# Nanobody substitutions against a bacterial acyl-CoA thioesterase

The target was a bacterial acyl-CoA thioesterase.

Target sequence: MSSAPFEMTVSVLSDDIDEQNHVNNTVYLRWVQEVATAHWQAVASPEAQNNIGWVVLRHEIDYKTPAAVGDQILLRTWVGKATRLTFERFTEIRRHRDGQLLSKARTLWCPINAQTSRPTRVSVEVRAQFST

Starting nanobody: QVQLVETGGGSVQAGDSLTLSCAASERIESMSSIGWYRQVPGKEREPVAALFIRSGATNYADSVEGRFTISRDNAKNTMYLRMSSLKPEDTAVYYCAAWVMRGGGFWKIYWGQGTQVTVSS

Predicted complex (target, then binder):
């Protein structure tokens, strides 16, 4: 069974706002990483969480429409394809009220052996953590 | 190494409230997120609640939404799980957890030892 997208809601904070009254573009990457972390925390076994760390190798992000003060933000994320050392993740960032797409991202993650701090393969066991 | 110590577990009646505490050996404001998990014997440990430190966002399991609240007190370096309207199915060992960025740019999870919550009908 493939997993449904994982969802999380965040509020725009006053500290997130730049001088133009829009959400600072670096905040979108924080949200991308937070929802990815939340997804892993929700689905991975305690054993997997103890043994596997994650590092970001690449973010690709499109900024479509700025978020503003007072917006509630819907974060939606799902995993894509894997290579030997990378696991693809997609994230949509939408305004909760009307579903308007504010930003979208593709992120390449690399699993890390938590004991050695070295990259490890995207194994069947790693991929299985997201198949609930 | 982050040390997490849970307190506040115990036996209560259905409908009661109980607050769990978790003291941390490192400052909570430096963590990425904090959370609570629970495990019923014979079942897998499951997430209950999470709080993301920078955004303030929370995430709750469907079974506890509206009844449980995760919070923290930075001055006391302690996180909490307030559980209200407790049900027998909330009986479990409860673990606090912290997700912390470590050297090399990866996140690592730390766990407490667990505290038993028992809810009688």

All structures and binding effects described here were computed, and none was measured.

## Phe52→Ala, Ser55→Lys and Gly105→Ser

The starting nanobody served as the first template, the best design so far. In its CDR2, Phe52 lay against target Met8, Glu34, Thr37 and Ala38, and Ser55 hydrogen-bonded to Glu34. In CDR3, Gly105 grazed target Trp54 and Val55. For binding, the three substitutions were predicted to be strongly detrimental. The variant could not be placed reliably on the target, so its contacts offered no explanation.

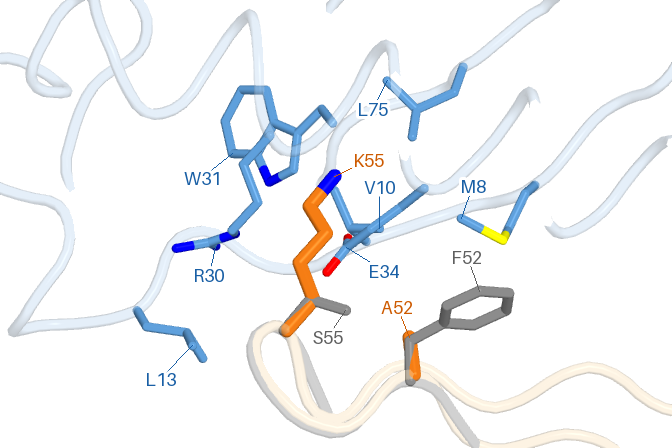
Ser55→Lys and Phe52→Ala are overlaid on the template's pose, with old side chains gray, new ones orange, and target residues including Met8, Val10 and Glu34 blue. Here and below, any dashes link polar atoms that lie close in one sampled model; a bond that most other predictions lack is treated as absent in the text.

## Ser55→Ile

This substitution removed the CDR2 hydroxyl that bonded to target Glu34. Predicted binding strength was far lower than for the template. Ile55 reached target Met8 and Val10, but binder Phe52 lost touch with Glu34 and Thr37, and framework Tyr37 lost its bond to the backbone of target Gln41. The added nonpolar contact apparently could not replace a small hydrogen-bond donor beside the glutamate.

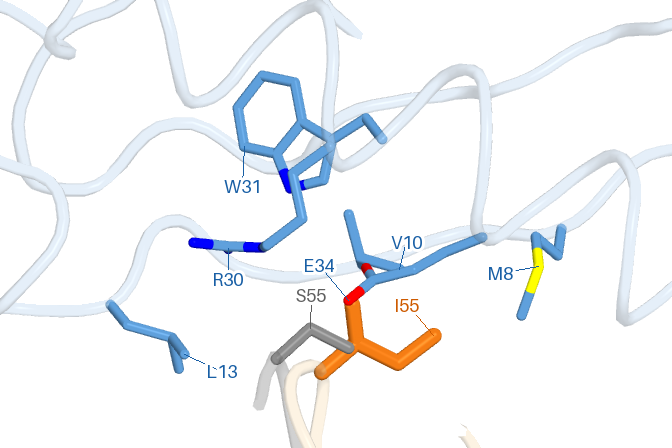
Ser55→Ile is shown with target Met8, Val10 and Glu34.

## Ser55→Lys, Asn59→Val and Ile109→Tyr

In CDR2, Ser55 bonded to target Glu34 and Asn59 skimmed target Phe6, while Ile109 in CDR3 rested on target Gln49. After these substitutions, the binder was expected to hold on much more loosely than the template. No dependable binding geometry emerged. Losing Ser55 was a plausible cause, although the other substitutions may have contributed.

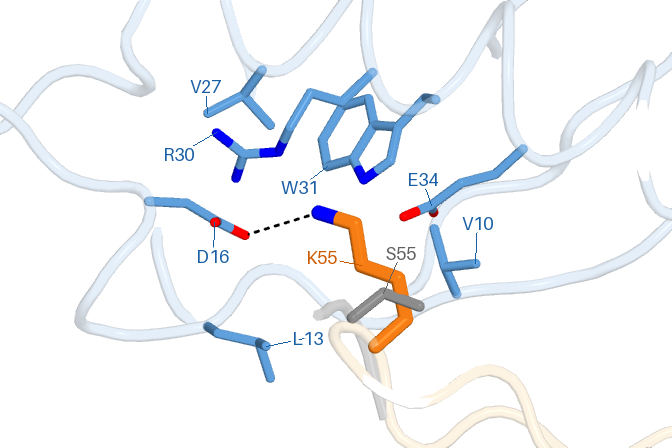
Ser55→Lys is shown with target Asp16, Arg30 and Glu34.

## Ser33→Thr and Trp99→Gly

Ser33 in CDR1 hydrogen-bonded to target Gln41, and Trp99 in CDR3 covered Thr37, Trp40 and Gln41 on a target helix. The computed verdict on this pair was unfavorable. Thr33 kept the bond, but Gly99 made no lasting contact, and binder Phe52 and Ser55 lost their hold on target Glu34. Removing the large indole ring probably left the helix poorly covered.

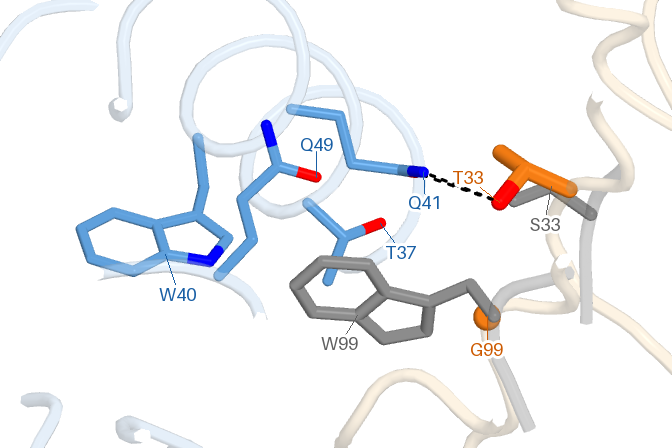
Trp99→Gly and Ser33→Thr are shown with target Thr37, Trp40 and Gln41.

## Ser33→Asp and Gly105→Asp

Binder Ser33 bonded to target Gln41, and Gly105 sat just within reach of target Trp54 and Val55. The two aspartates were predicted to be detrimental to binding. The contacts were unchanged and did not explain the result. One possibility was the cost of partly shielding carboxylates from water without a positive partner.

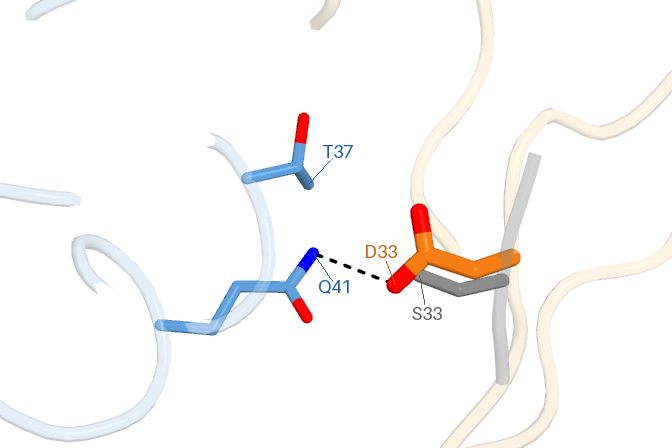
Ser33→Asp is shown with target Thr37 and Gln41.

## Trp99→Asn and Gly105→Glu

Within CDR3, Trp99 lay across target Thr37, Trp40 and Gln41, and Gly105 brushed target Trp54 and Val55. Modelled binding strength fell far below the template's. Asn99 hardly reached Gln41, Glu105 added no contact, and framework Trp111 lost its bond to target Asn50. This again suggested a need for a large ring at position 99, though Trp99 was never replaced alone.

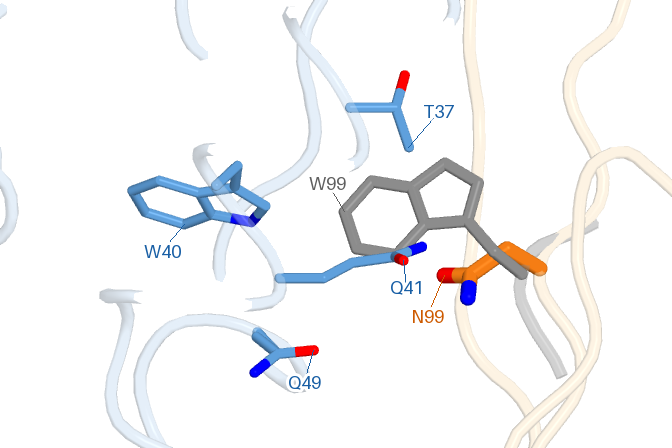
Trp99→Asn is shown with target Thr37, Trp40 and Gln41.

## Ser33→Pro and Ser55→Gly

These binder serines hydrogen-bonded to target Gln41 and Glu34, respectively. With both replaced, the binder was predicted to grip far more loosely than the template. Its position on the target was uncertain. Both hydroxyls were gone, and rigid proline or flexible glycine may also have disturbed the loops.

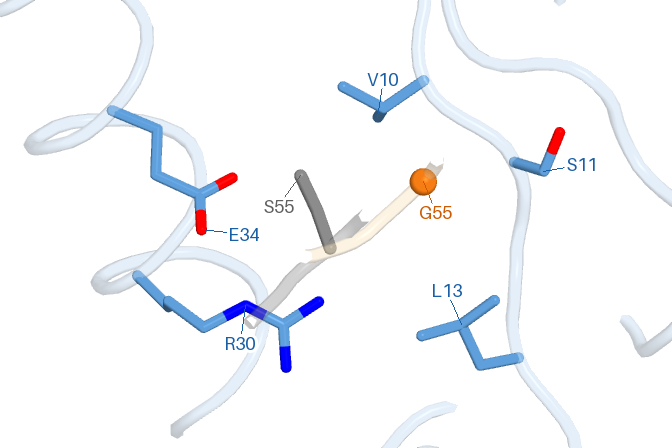
Ser55→Gly is shown with target Val10, Arg30 and Glu34.

## Arg54→Glu

Arg54 in CDR2 leaned on target Arg30, putting two positive charges close together. The computed effect of reversing the binder's charge was neutral, and the template was kept. Glu54 still touched Arg30 but gained no salt bridge, suggesting that charge alone mattered little here.

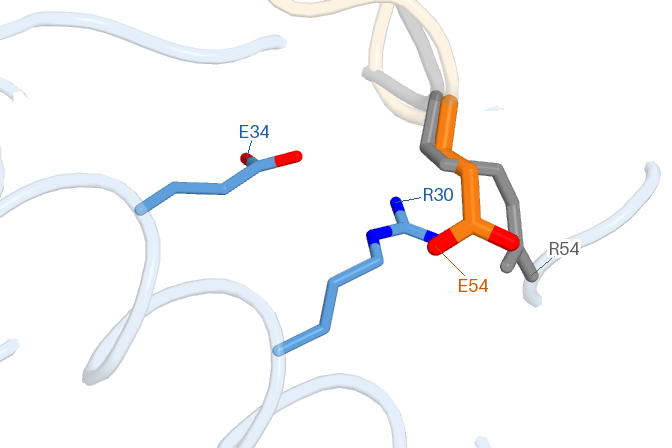
Arg54→Glu is shown with target Arg30 and Glu34.

## Arg54→Phe and Lys108→Arg

Binder Arg54 lay against target Arg30, while Lys108 in CDR3 had no consistent partner. For binding, the pair was predicted to be beneficial, and this variant became the template.

Phe54 settled against target Val27, Arg30 and Trp31, and the backbones of binder residues 54 and 55 bonded to target Glu34. Arg108 bonded to the backbone of target Ala114. Binder Tyr37 lost its bond to target Gln41, and Phe52 its contact with target Thr37. The ring probably suited the nonpolar surface around Trp31, but either substitution could have supplied the gain.

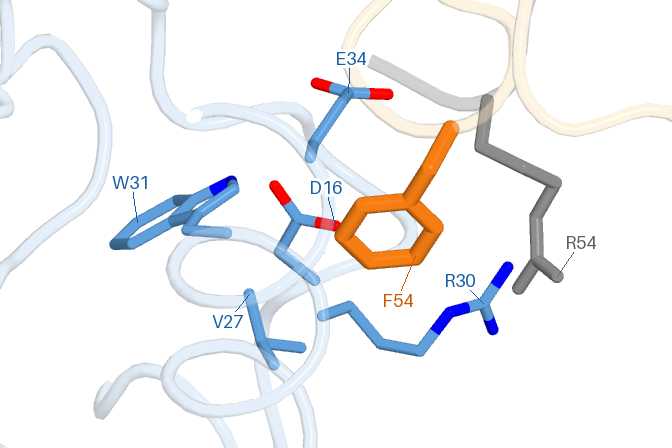
Arg54→Phe is shown with target Val27, Arg30, Trp31 and Glu34.

## Gly105→Asn

Gly105 in CDR3 made only glancing contact with Trp54 and Val55 on a target strand. After the substitution, the binder was expected to hold on more tightly than the template, and Asn105 was carried forward. It bonded to the backbone of target Val56 through both its own backbone and its side chain, while framework Trp111 lost its bond to target Asn50. The neutral amide likely helped fasten the loop to the strand edge, which the earlier acidic residues had not done.

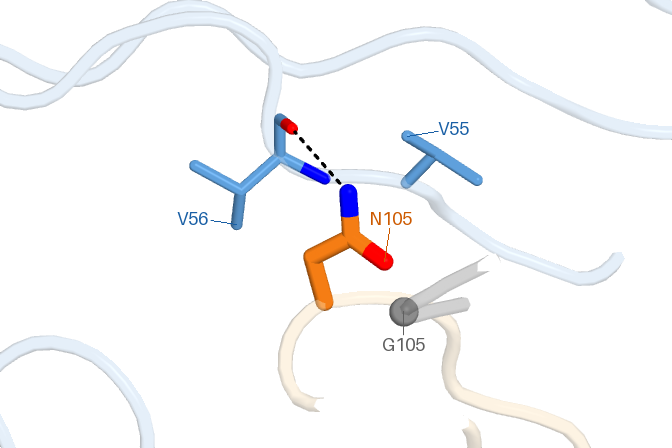
Gly105→Asn is shown with target Val55 and Val56.

## Ser32→Ile and Ser33→Ala

In CDR1, Ser32 scarcely met target Glu34, and Ser33 bonded to target Gln41. The predicted effect on binding was neutral, so the template stayed. Ile32 gained contact with target Thr37, whereas Ala33 could not keep the hydrogen bond. Binder Phe52 gained some packing, and Phe106 and Trp107 lost some. These gains and losses may have cancelled.

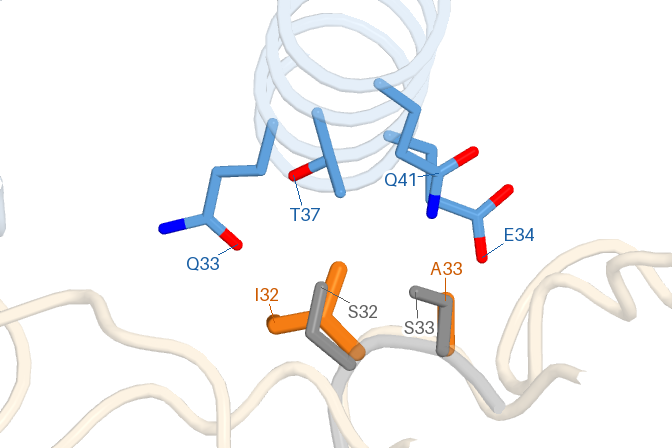
Ser32→Ile and Ser33→Ala are shown with target Glu34, Thr37 and Gln41.

## Ile109→Ser

Ile109 in CDR3 rested against target Gln49. Computed binding strength for the variant was about level with the template, and it was not adopted. Ser109 bonded to the Gln49 backbone, while binder Asn105 lost its side-chain bond and Trp107 traded target Gln33 and Val56 for Trp40 and Gln41. Position 109 seemed to accept either nonpolar contact or a hydrogen bond.

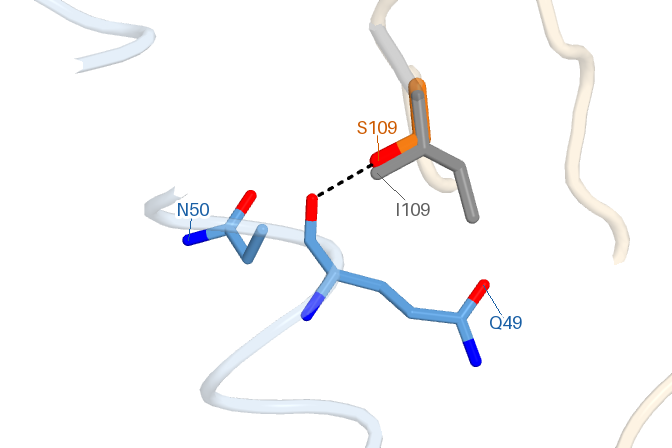
Ile109→Ser is shown with target Gln49 and Asn50.

## Ser32→Ile, Trp107→Leu and Ile109→Ser

Binder Ser32 grazed target Glu34, and Ile109 touched target Gln49. Trp107 in CDR3 sat among target Gln33, Thr37, Val56 and Trp109, its backbone paired with that of target Trp54. Together the substitutions were predicted to be beneficial, and the variant became the template.

Ile32 lay against target Glu34 and Thr37, and Ser109 bonded to the Gln49 backbone. Leu107 kept the backbone pairing and the contacts with target Thr37 and Trp109. In the framework, Glu44 reached target Pro46 and Arg45 bonded to target Gln49 and Asn50, although Asn105 in CDR3 lost its side-chain bond. Smaller CDR3 side chains may have let the framework approach. Trp107→Leu was never tried alone, so the credit belonged to the combination.

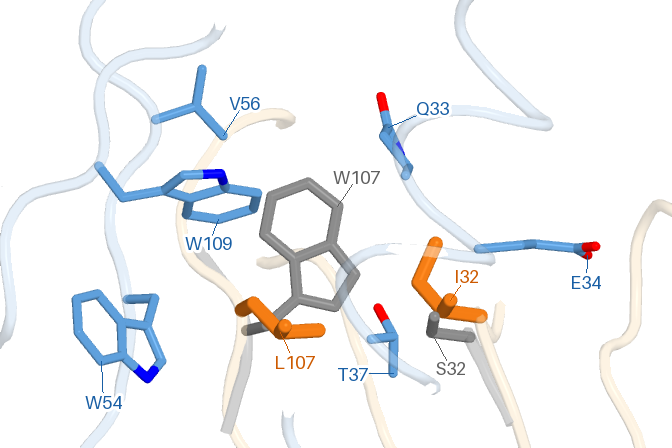
Trp107→Leu and Ser32→Ile are shown with target Glu34, Thr37, Trp54 and Trp109.

## Phe52→Thr and Phe106→Ile

Phe52 in CDR2 spanned target Met8, Glu34, Thr37, Ala38 and Gln41, and Phe106 in CDR3 covered target Gly53, Val55 and Ile112. Predicted binding strength was lower than for the template. Thr52 retained only Met8 and Glu34, and Ile106 only Val55. The framework contacts just gained by Glu44 and Arg45 also disappeared. Despite new hydrogen bonds from binder Trp99 and Asn105, the smaller side chains probably covered too little surface.

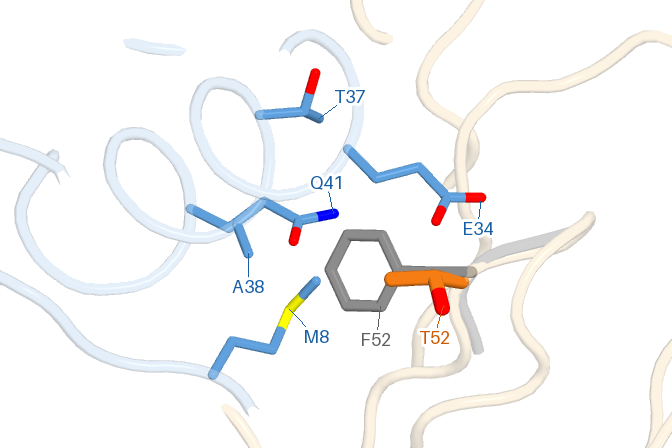
Phe52→Thr is shown with target Met8, Glu34, Thr37, Ala38 and Gln41.

## Phe52→Tyr, Leu107→Arg and Arg108→Met

Binder Phe52 lay against target Met8 and the helix from Glu34 to Gln41. Leu107 touched target Thr37 and Trp109, and Arg108 bonded to the backbone of target Ala114. After the substitutions, the binder was modelled as holding on far more loosely than the template.

Tyr52 bonded to target Gln41 and Arg107 to target Gln33, but both lost Thr37. Met108 touched Ala114 without bonding, and framework Arg45 lost its bond to target Gln49. Placing polar groups where nonpolar ones had fitted may have cost more than the new bonds returned, though no single substitution could be blamed.

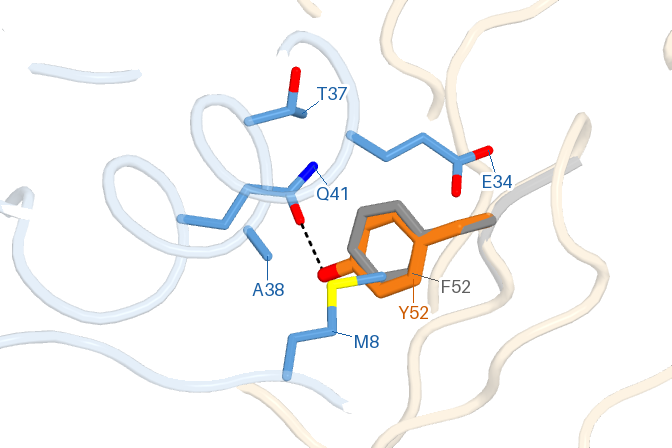
Phe52→Tyr is shown with target Met8, Glu34, Thr37, Ala38 and Gln41.

## The final design and what the predictions favored

The best design carried Ser32→Ile, Arg54→Phe, Gly105→Asn, Trp107→Leu, Lys108→Arg and Ile109→Ser. It was predicted to bind far better than the starting nanobody, with a confidently modelled interface.

Final sequence: QVQLVETGGGSVQAGDSLTLSCAASERIESMISIGWYRQVPGKEREPVAALFIFSGATNYADSVEGRFTISRDNAKNTMYLRMSSLKPEDTAVYYCAAWVMRGGNFLRSYWGQGTQVTVSS

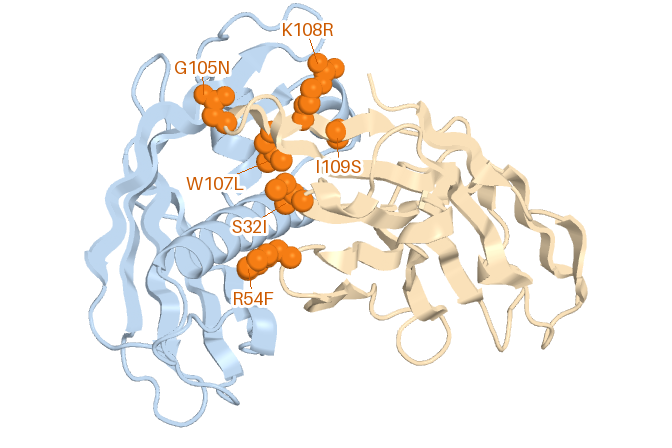
The final complex is shown with the target pale blue, the binder pale orange and the substituted side chains as orange spheres.

Against the target's helical face from Val27 to Gln41, the predictions favored large nonpolar side chains, as in binder Ile32, Phe52, Phe54 and Trp99. Beside these, the small hydroxyl side chains of Ser55 and Ser33 bonded to target Glu34 and Gln41.

Along the target strand at Trp54 to Val56, they favored backbone pairing by CDR3, with a neutral amide at binder position 105, an aromatic ring at 106 and a nonpolar residue at 107. Binder Arg108, Ser109 and framework Arg45 added hydrogen bonds to target Ala114, Gln49 and Asn50. Only Asn105 was shown to improve predicted binding by itself.

The predictions argued most clearly against replacing binder Ser55, since every such variant fared far worse. On the evidence of combined substitutions, they also disfavored shrinking Phe52 or Trp99, placing an acid at 105, and putting a positive charge at 107.